Target: the mannitol-specific phosphotransferase enzyme IIA component from bacteria, or possibly one domain of it.

Target sequence: MEIQKSLIKINQNFSNKEEAIKYCGSLLVDGGYVKPNYISAMIERDRELSVYMGNFIAIPHGTDESKKEVLKTGVAIVQVPRGVNFGTVENPKIATMLFGIAGIKEEHLELIQKISIFCADVDNVVKLADAQTIEEIAKYFEN

Starting nanobody binder, numbered sequentially along the chain: QVQLVESGGGLVQPGRSLRLSCAASGYTFVFLIMAWYRQAPGKQRELVASINVFGDTDYADSVKGRFTISRDNGKNTVYLQMNSLKPEDTAVYYCNVEDGSYWGQGTQVTVSS

The predicted pose of the binder on its target:
């Protein structure tokens, strides 16, 4: 499974996490990866348990029931250099990279593993957040 | 084919501690989230604690400060250290993973004087 450059967006800014999650979902809808109802499922999933993963990373994705809304496996990669808060004012959880996931069966697991391995090192997350081009981001996930 | 096996439950007196473990097999990738739930007789199953792939945690108010969730991604194993146990903690404890429908069979924790 390859990273699609059309699903990589740099220099995005959001007022809150719901805007950020909806943006990730809209990229997946527009790319033909999910049906529109997937967006509301992504919001619902975050409300059940936060999609903030630590290390300045959020991984928005749908509820288990929303698998029927997925048309093909893909990932939207959204760079937010100023950050977006997935926590509260008192306990902030700042994400600078968002990985919006649509997955069928086990196909997306290799991509999630690549993201997890790379982003386990916070210096690598900084490299992603500092990238100046889509091509720079894409190269980190090639192979 | 993912199998979740809980262990570490038992009968203990109030104020004592237990450590629960849940090992996943049949899965070679990392789970984004692992969690412990519990269900007491006549009550709905409730979230106790969750831990995300990079260590971000969340706890039910009733267990904050007494329980600690942790995970070992190399072993696909999640732990629940339960300190200062109360009779109200009596329940079957289940582990669950975020991607879904995978639940363990549960381990009984009974706290009685």
């Amino acid at each position: 499974m390859e990273i699609q450059k059309s699903l990589i967006k740099i220099n995005q800014n959001f007022s809150n996490k719901e805007e950020a999650i909806k943006y990730c979902g809209s990229l997946l809808v527009d790319g033909g990866y999910v049906k529109p109802n997937y967006i509301s499922a992504m919001i619902e999933r975050d409300r059940e348990l936060s999609v903030y993963m630590g290390n300045f990373i959020a991984i928005p994705h749908g509820t288990d029931e929303s698998k029927k809304e997925v048309l093909k496996t893909g990932v939207a990669i959204v760079q937010v250099p100023r950050g977006v808060n997935f926590g509260t004012v008192e306990n902030p959880k700042i994400a600078t990279m968002l990985f919006g996931i649509a997955g069928i069966k086990e196909e997306h697991l290799e991509l999630i593993q690549k993201i997890s391995i790379f982003c386990a090192d916070v210096d690598n997350v900084v490299k992603l957040a500092d990238a100046q081009t889509i091509e720079e981001i894409a190269k980190y996930f090639e192979n | 084919q993912v199998q979740l096996v809980e262990s570490g439950g038992g009968l203990v007196q109030p104020g004592r501690s237990l450590r629960l473990s849940c090992a996943a097999s049949g899965y070679t990738f990392v789970f984004l989230i692992m969690a412990w739930y519990r269900q007491a007789p006549g009550k709905q199953r409730e979230l106790v604690a969750s831990i995300n792939v990079f260590g971000d945690t969340d706890y039910a108010d009733s267990v904050k400060g007494r329980f600690t969730i942790s995970r070992d991604n190399g072993k696909n194993t999640v732990y629940l250290q339960m300190n200062s146990l109360k009779p109200e903690d009596t329940a079957v404890y289940y582990c669950n993973v975020e991607d879904g429908s995978y639940w363990g069979q549960g381990t009984q924790v009974t706290v009685s004087s």

All structures and binding effects here are computed predictions, not measurements.

## Trial 1: E98D

Q: Might the E98D variant be expected to bind the target more poorly than the starting design?

A: Yes, much poorer binding is expected. Binder Glu98, in CDR3, forms a salt bridge with target Arg45 and a hydrogen bond with target His61. Aspartate keeps the charge but is one carbon shorter, so it may not reach these partners, though the variant cannot be placed reliably enough to tell. The starting design remains the template, the best design so far.

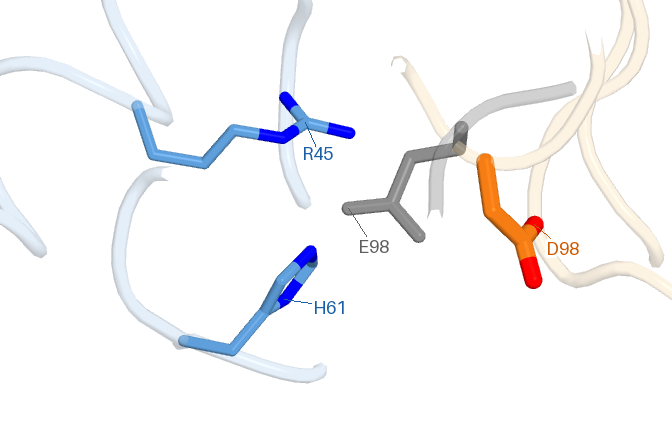
E98D overlaid on the template's pose near target Arg45 and His61, with the old side chain gray, the new one orange and target residues blue. These views use one predicted model apiece and draw its polar contacts as dashes; only those that persist from model to model count as bonds in the text.

## Trial 2: F54L and G55A

Q: Is the F54L/G55A variant worth synthesizing if my goal is tighter binding?

A: No, it is predicted to bind far worse. In CDR2, binder Phe54 nestles between target loop residues Met53, Gly54, Asn55 and Ile57 and helix residues Ser116, Cys119 and Ala120. Binder Gly55 only grazes target Met53. Leucine may underfill the pocket, or alanine may strain the turn, but no dependable complex emerges to show either. Neither substitution is kept.

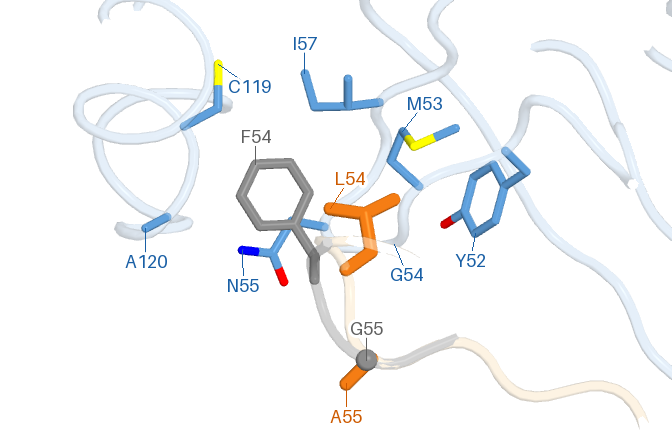
F54L and G55A overlaid on the template's pose, with target residues including Met53, Ile57 and Cys119.

## Trial 3: F29Y and E98P

Q: Would F29Y with E98P tighten or loosen the grip on the target?

A: Tighten it, the prediction says. In CDR1, binder Tyr29 lies against target helix residues Leu109, Glu110 and Gln113, as phenylalanine did. Binder Pro98 gives up glutamate's polar bonds and rests on target Leu49. Binder Asp99 now engages target Arg45 and His61, while the backbones of binder Gly100 and Ser101 gain hydrogen bonds to target Asp64. Proline may set CDR3 in a useful shape, although its effect is not separated from tyrosine's. Both enter the template.

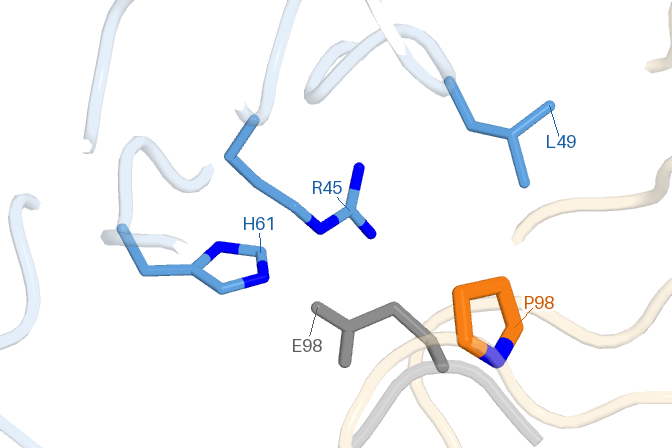
E98P with target Arg45, Leu49 and His61.

## Trial 4: Y29F and V53I

Q: Is Y29F with V53I predicted to be affinity-enhancing, affinity-reducing or affinity-neutral?

A: Affinity-reducing, by prediction. Binder Phe29 touches the same helix residues as tyrosine. Binder Ile53 keeps valine's contact with target Met53 and adds target Ser116, and binder Asp58 gains a salt bridge to target Lys93. These contacts do not explain the decline, and either substitution could be responsible. The template stands.

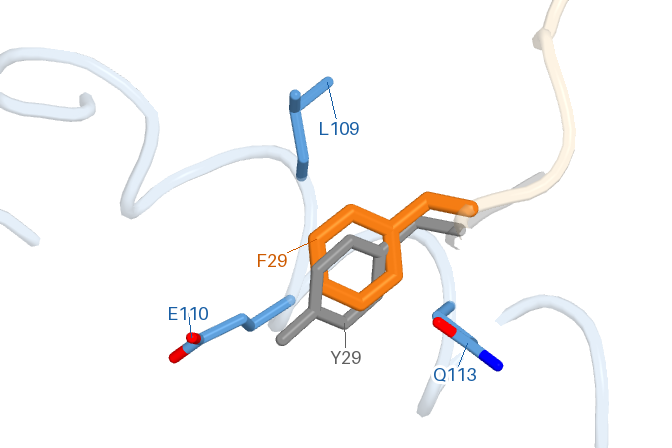
Y29F with target Leu109, Glu110 and Gln113.

## Trial 5: Y27E

Q: Thinking about Y27E for the binder. Worth it?

A: Probably not; binding is predicted to fall. Binder Tyr27, in CDR1, covers target Leu109. Glutamate loses this hydrophobic contact and brings a negative charge near target Glu106. Together, these effects likely outweigh a new hydrogen bond from binder Tyr29 to target Glu110. Tyr27 stays.

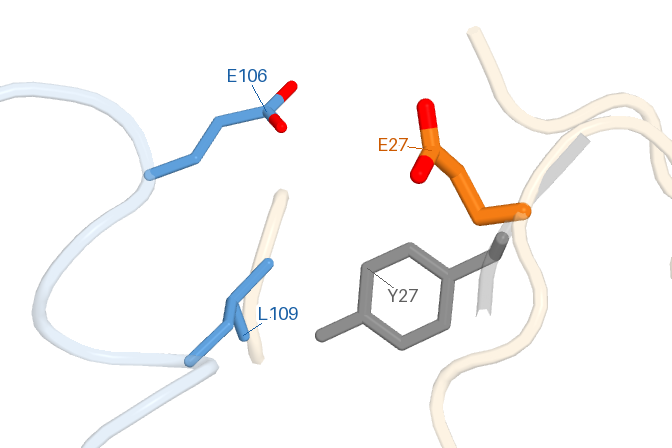
Y27E with target Glu106 and Leu109.

## Trial 6: P98N

Q: I am working through a panel of designs: does P98N make the binder stick better to the target?

A: No, it makes predicted binding much worse. Binder Pro98 leans on target Leu49, whereas asparagine finds no lasting partner. Binder framework residue Leu47 also leaves target Leu49, and binder Gly100 loses its backbone hydrogen bond to target Asp64. This suggests that proline supplies both a nonpolar surface and a restraint on the loop. Pro98 is retained.

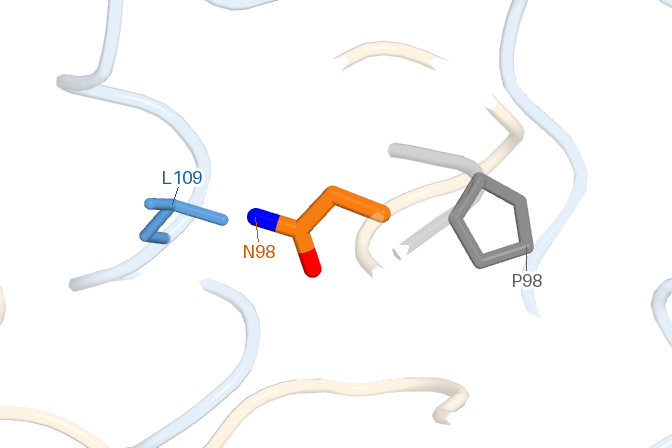
P98N, with the old binder overlaid on the new pose and target Leu109 shown.

## Trial 7: F54W

Q: Might the F54W variant be expected to bind the target more poorly?

A: Yes, a large loss is expected. Binder Trp54 touches the same pocket residues as phenylalanine but loses the backbone hydrogen bond to target Met53. Binder Tyr29 slips off target Leu109, binder Leu32 leaves target Ile59, and binder Asn52 switches its hydrogen bond from the backbone of target Tyr52 to that of Met53. The larger ring seems to fit only by shifting the rest of the interface. Phe54 stays.

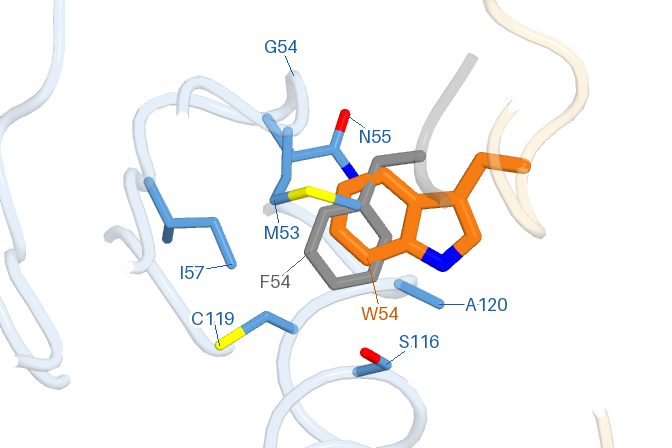
F54W among target residues including Met53, Ile57, Ser116, Cys119 and Ala120.

## Trial 8: D99S

Q: Is the D99S variant worth synthesizing for tighter binding?

A: No, it should bind far worse, by prediction. Binder Asp99 makes the template's salt bridge to target Arg45 and hydrogen-bonds to target His61. Serine is shorter and uncharged, so it cannot replace the salt bridge. The variant's placement is uncertain, but losing this anchor is a plausible cause. The template keeps Asp99.

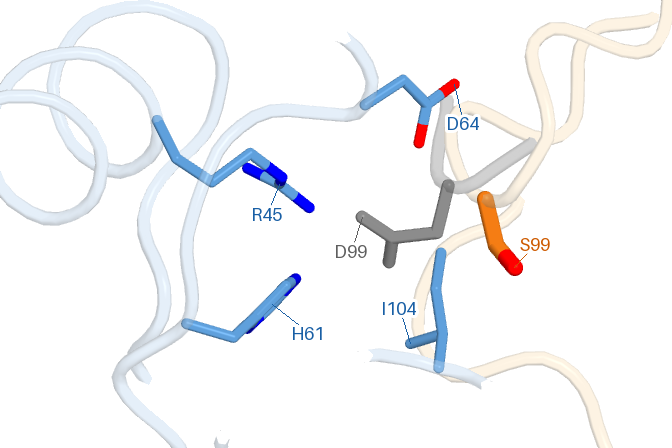
D99S overlaid on the template's pose, with target Arg45, His61, Asp64 and Ile104.

## Trial 9: P98N and D99A

Q: Would P98N with D99A tighten or loosen the grip?

A: It is predicted to loosen it greatly. The pair removes both the binder proline that meets target Leu49 and the binder carboxylate that holds target Arg45 and His61, and no trustworthy binding arrangement is found. P98N alone already brings a large predicted loss, so alanine's share is unknown. Both are discarded.

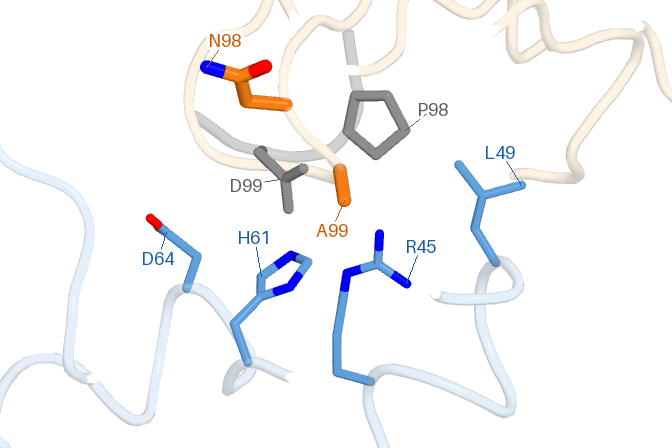
P98N and D99A with target Arg45, Leu49, His61 and Asp64.

## Trial 10: V30Y

Q: How would you categorise V30Y: affinity-enhancing, affinity-reducing or affinity-neutral?

A: Affinity-reducing, as modelled. Binder Val30, in CDR1, hydrogen-bonds to target Gln113 through its backbone, and tyrosine preserves that bond. The bulky ring gains no new partner, and the contacts leave the decline unexplained. Val30 remains.

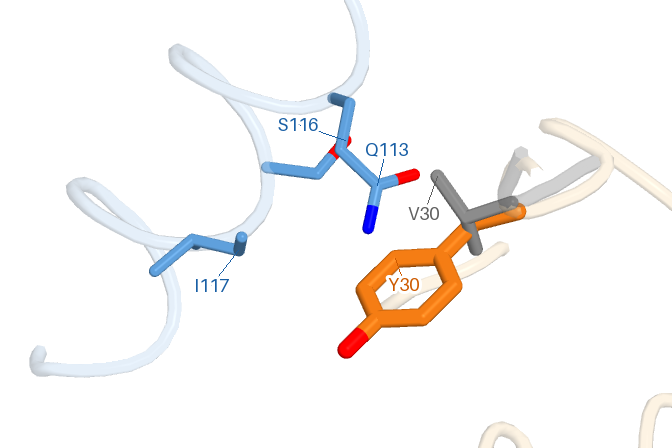
V30Y with target Gln113, Ser116 and Ile117.

## Trial 11: Y27F and V30A

Q: Considering Y27F with V30A. Worth it?

A: Probably not; predicted binding falls steeply. Binder Phe27 still touches target Leu109, and binder Ala30 keeps the backbone bond to target Gln113. The losses appear in CDR2, where binder Val53 leaves target Met53 and binder Phe54 loses its backbone bond to that residue. Trimming CDR1 may change how the neighboring loop sits, but neither substitution can be singled out. The template is unchanged.

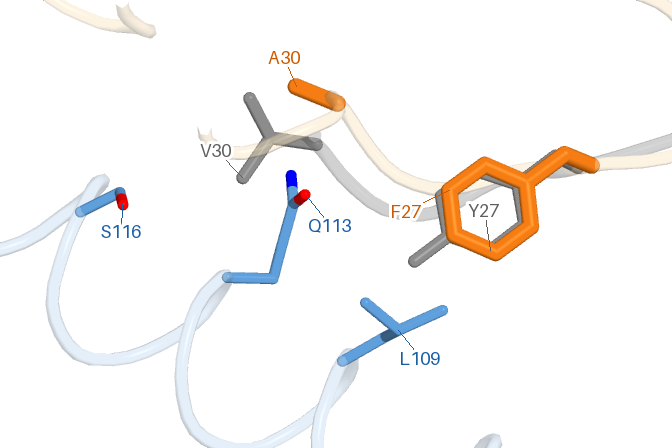
Y27F and V30A with target Leu109, Gln113 and Ser116.

## Trial 12: N52S

Q: I would appreciate your view: does N52S make the binder stick better?

A: Yes, it improves predicted binding. Binder Asn52, in CDR2, hydrogen-bonds to the backbone of target Tyr52. Serine bonds to the backbone of target Met53 instead, while still touching that residue. Binder Thr57 and Asp58 gain a backbone hydrogen bond and a salt bridge, respectively, with target Lys93, and binder Pro98 reaches target Arg45.

There are costs: binder Val53 leaves target Met53, and binder Phe54 loses its backbone bond there and its contact with target Gly54. On balance, the smaller polar side chain seems to let CDR2 settle more favorably. Ser52 joins the template.

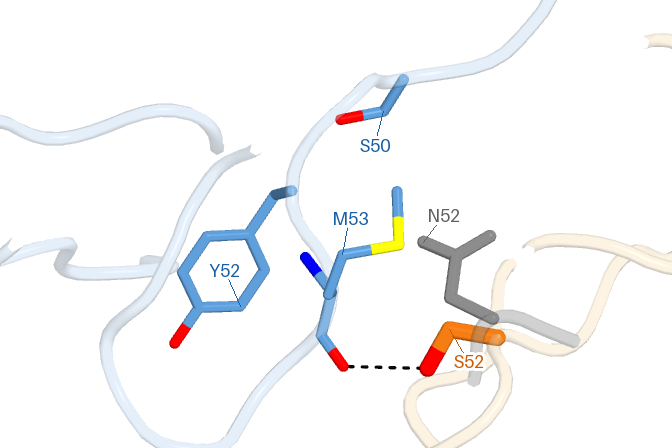
N52S with target Ser50, Tyr52 and Met53.

## Trial 13: L32M and D56H

Q: Might the L32M/D56H variant be expected to bind more poorly?

A: Yes, far poorer binding is expected. Binder Leu32, in CDR1, sits against the hydrophobic target residues Met53, Ile59 and Ile112, but methionine makes no stable contact. In CDR2, binder His56 keeps aspartate's contact with target Tyr52 but loses target Gly54 and the salt bridge to Lys93. Binder Thr57 also releases that lysine. New contacts from binder Phe31 to target Ser116 and Ile117 apparently cannot compensate. Either substitution could drive the loss, and neither is kept.

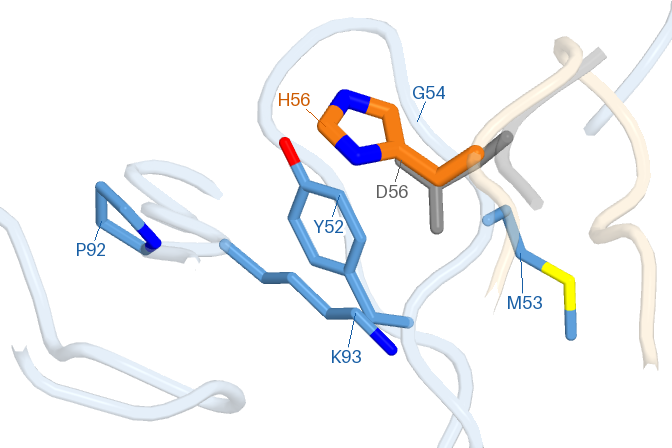
D56H with target Tyr52, Met53, Gly54, Pro92 and Lys93.

## Trial 14: V53L and D56E

Q: Is the V53L/D56E variant worth synthesizing if I want tighter binding?

A: Yes, likely worth it, as better binding is predicted. Binder Val53 only brushes target Ser116, whereas leucine spans target Met53 and Ser116. Binder Glu56 preserves the salt bridge to target Lys93 and the contacts with target Tyr52 and Gly54. Binder Phe54 regains its backbone bond to target Met53.

The improved fit may offset some costs: binder Thr57 and Asp58 release target Lys93, binder Leu47 leaves target Leu49, and binder Asp99 comes near the like-charged target Asp64. The two substitutions share the credit, and both enter the template.

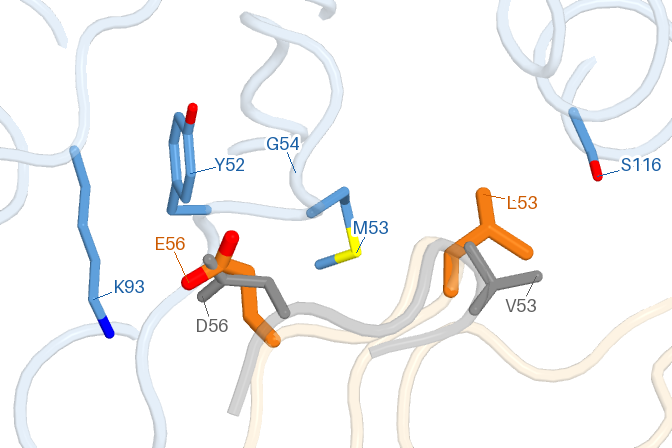
V53L and D56E with target Tyr52, Met53, Gly54, Lys93 and Ser116.

## Trial 15: S52I

Q: Would S52I tighten or loosen the grip on the target?

A: Loosen it, according to the prediction. Binder Ile52 touches target Tyr52 and Met53 but cannot make serine's hydrogen bond to the target backbone. Binder Glu56 also loses contact with target Tyr52 and Gly54, while binder Ile33 picks up target Leu49. As in trial 12, this position appears to suit a small hydrogen-bonding side chain. Ser52 stays.

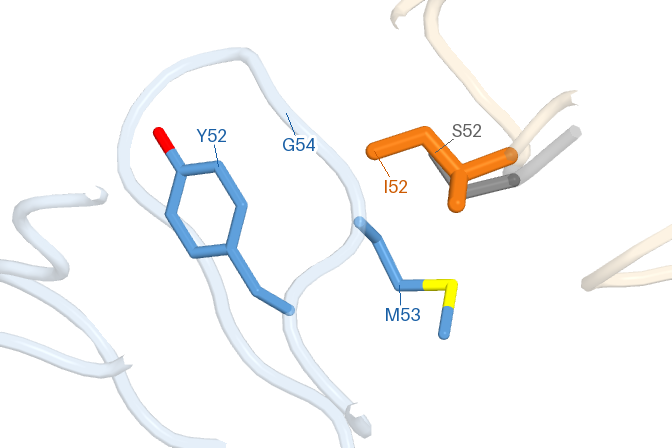
S52I with target Tyr52, Met53 and Gly54.

## The final design

The best design is the template from trial 14, carrying F29Y, N52S, V53L, D56E and E98P. It is predicted to bind far better than the starting design, and its interface is modelled with confidence.

Final sequence: QVQLVESGGGLVQPGRSLRLSCAASGYTYVFLIMAWYRQAPGKQRELVASISLFGETDYADSVKGRFTISRDNGKNTVYLQMNSLKPEDTAVYYCNVPDGSYWGQGTQVTVSS

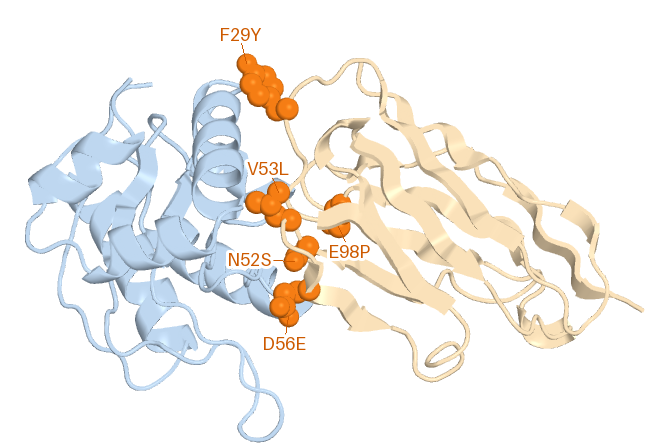
The final complex, with the target pale blue, the binder pale orange and side chains that differ from the start as orange spheres.

## What this target wants

The predictions favor a hydrophobic center around target Met53, with phenylalanine at binder position 54 filling the adjacent pocket and leucines at 32 and 53 alongside. Binder position 52 does best with a small serine that bonds to the target backbone. In CDR1, the favored arrangement has tyrosines at 27 and 29 against the helix bearing target Leu109, and valine at 30.

Acidic binder residues flank this center: Glu56 faces target Lys93, and Asp99 faces target Arg45 and His61. Binder Pro98 meets target Leu49 and probably shapes CDR3 so that binder Gly100 and Ser101 can bond to target Asp64. Support for binder Tyr29, Leu32, Leu53 and Glu56 comes only from paired substitutions, so it is less certain.

The predictions disfavor an acid at binder position 27 near target Glu106, bulk at 30, a nonpolar branched side chain at 52, a larger ring at 54, asparagine at 98 and loss of the charge at 99.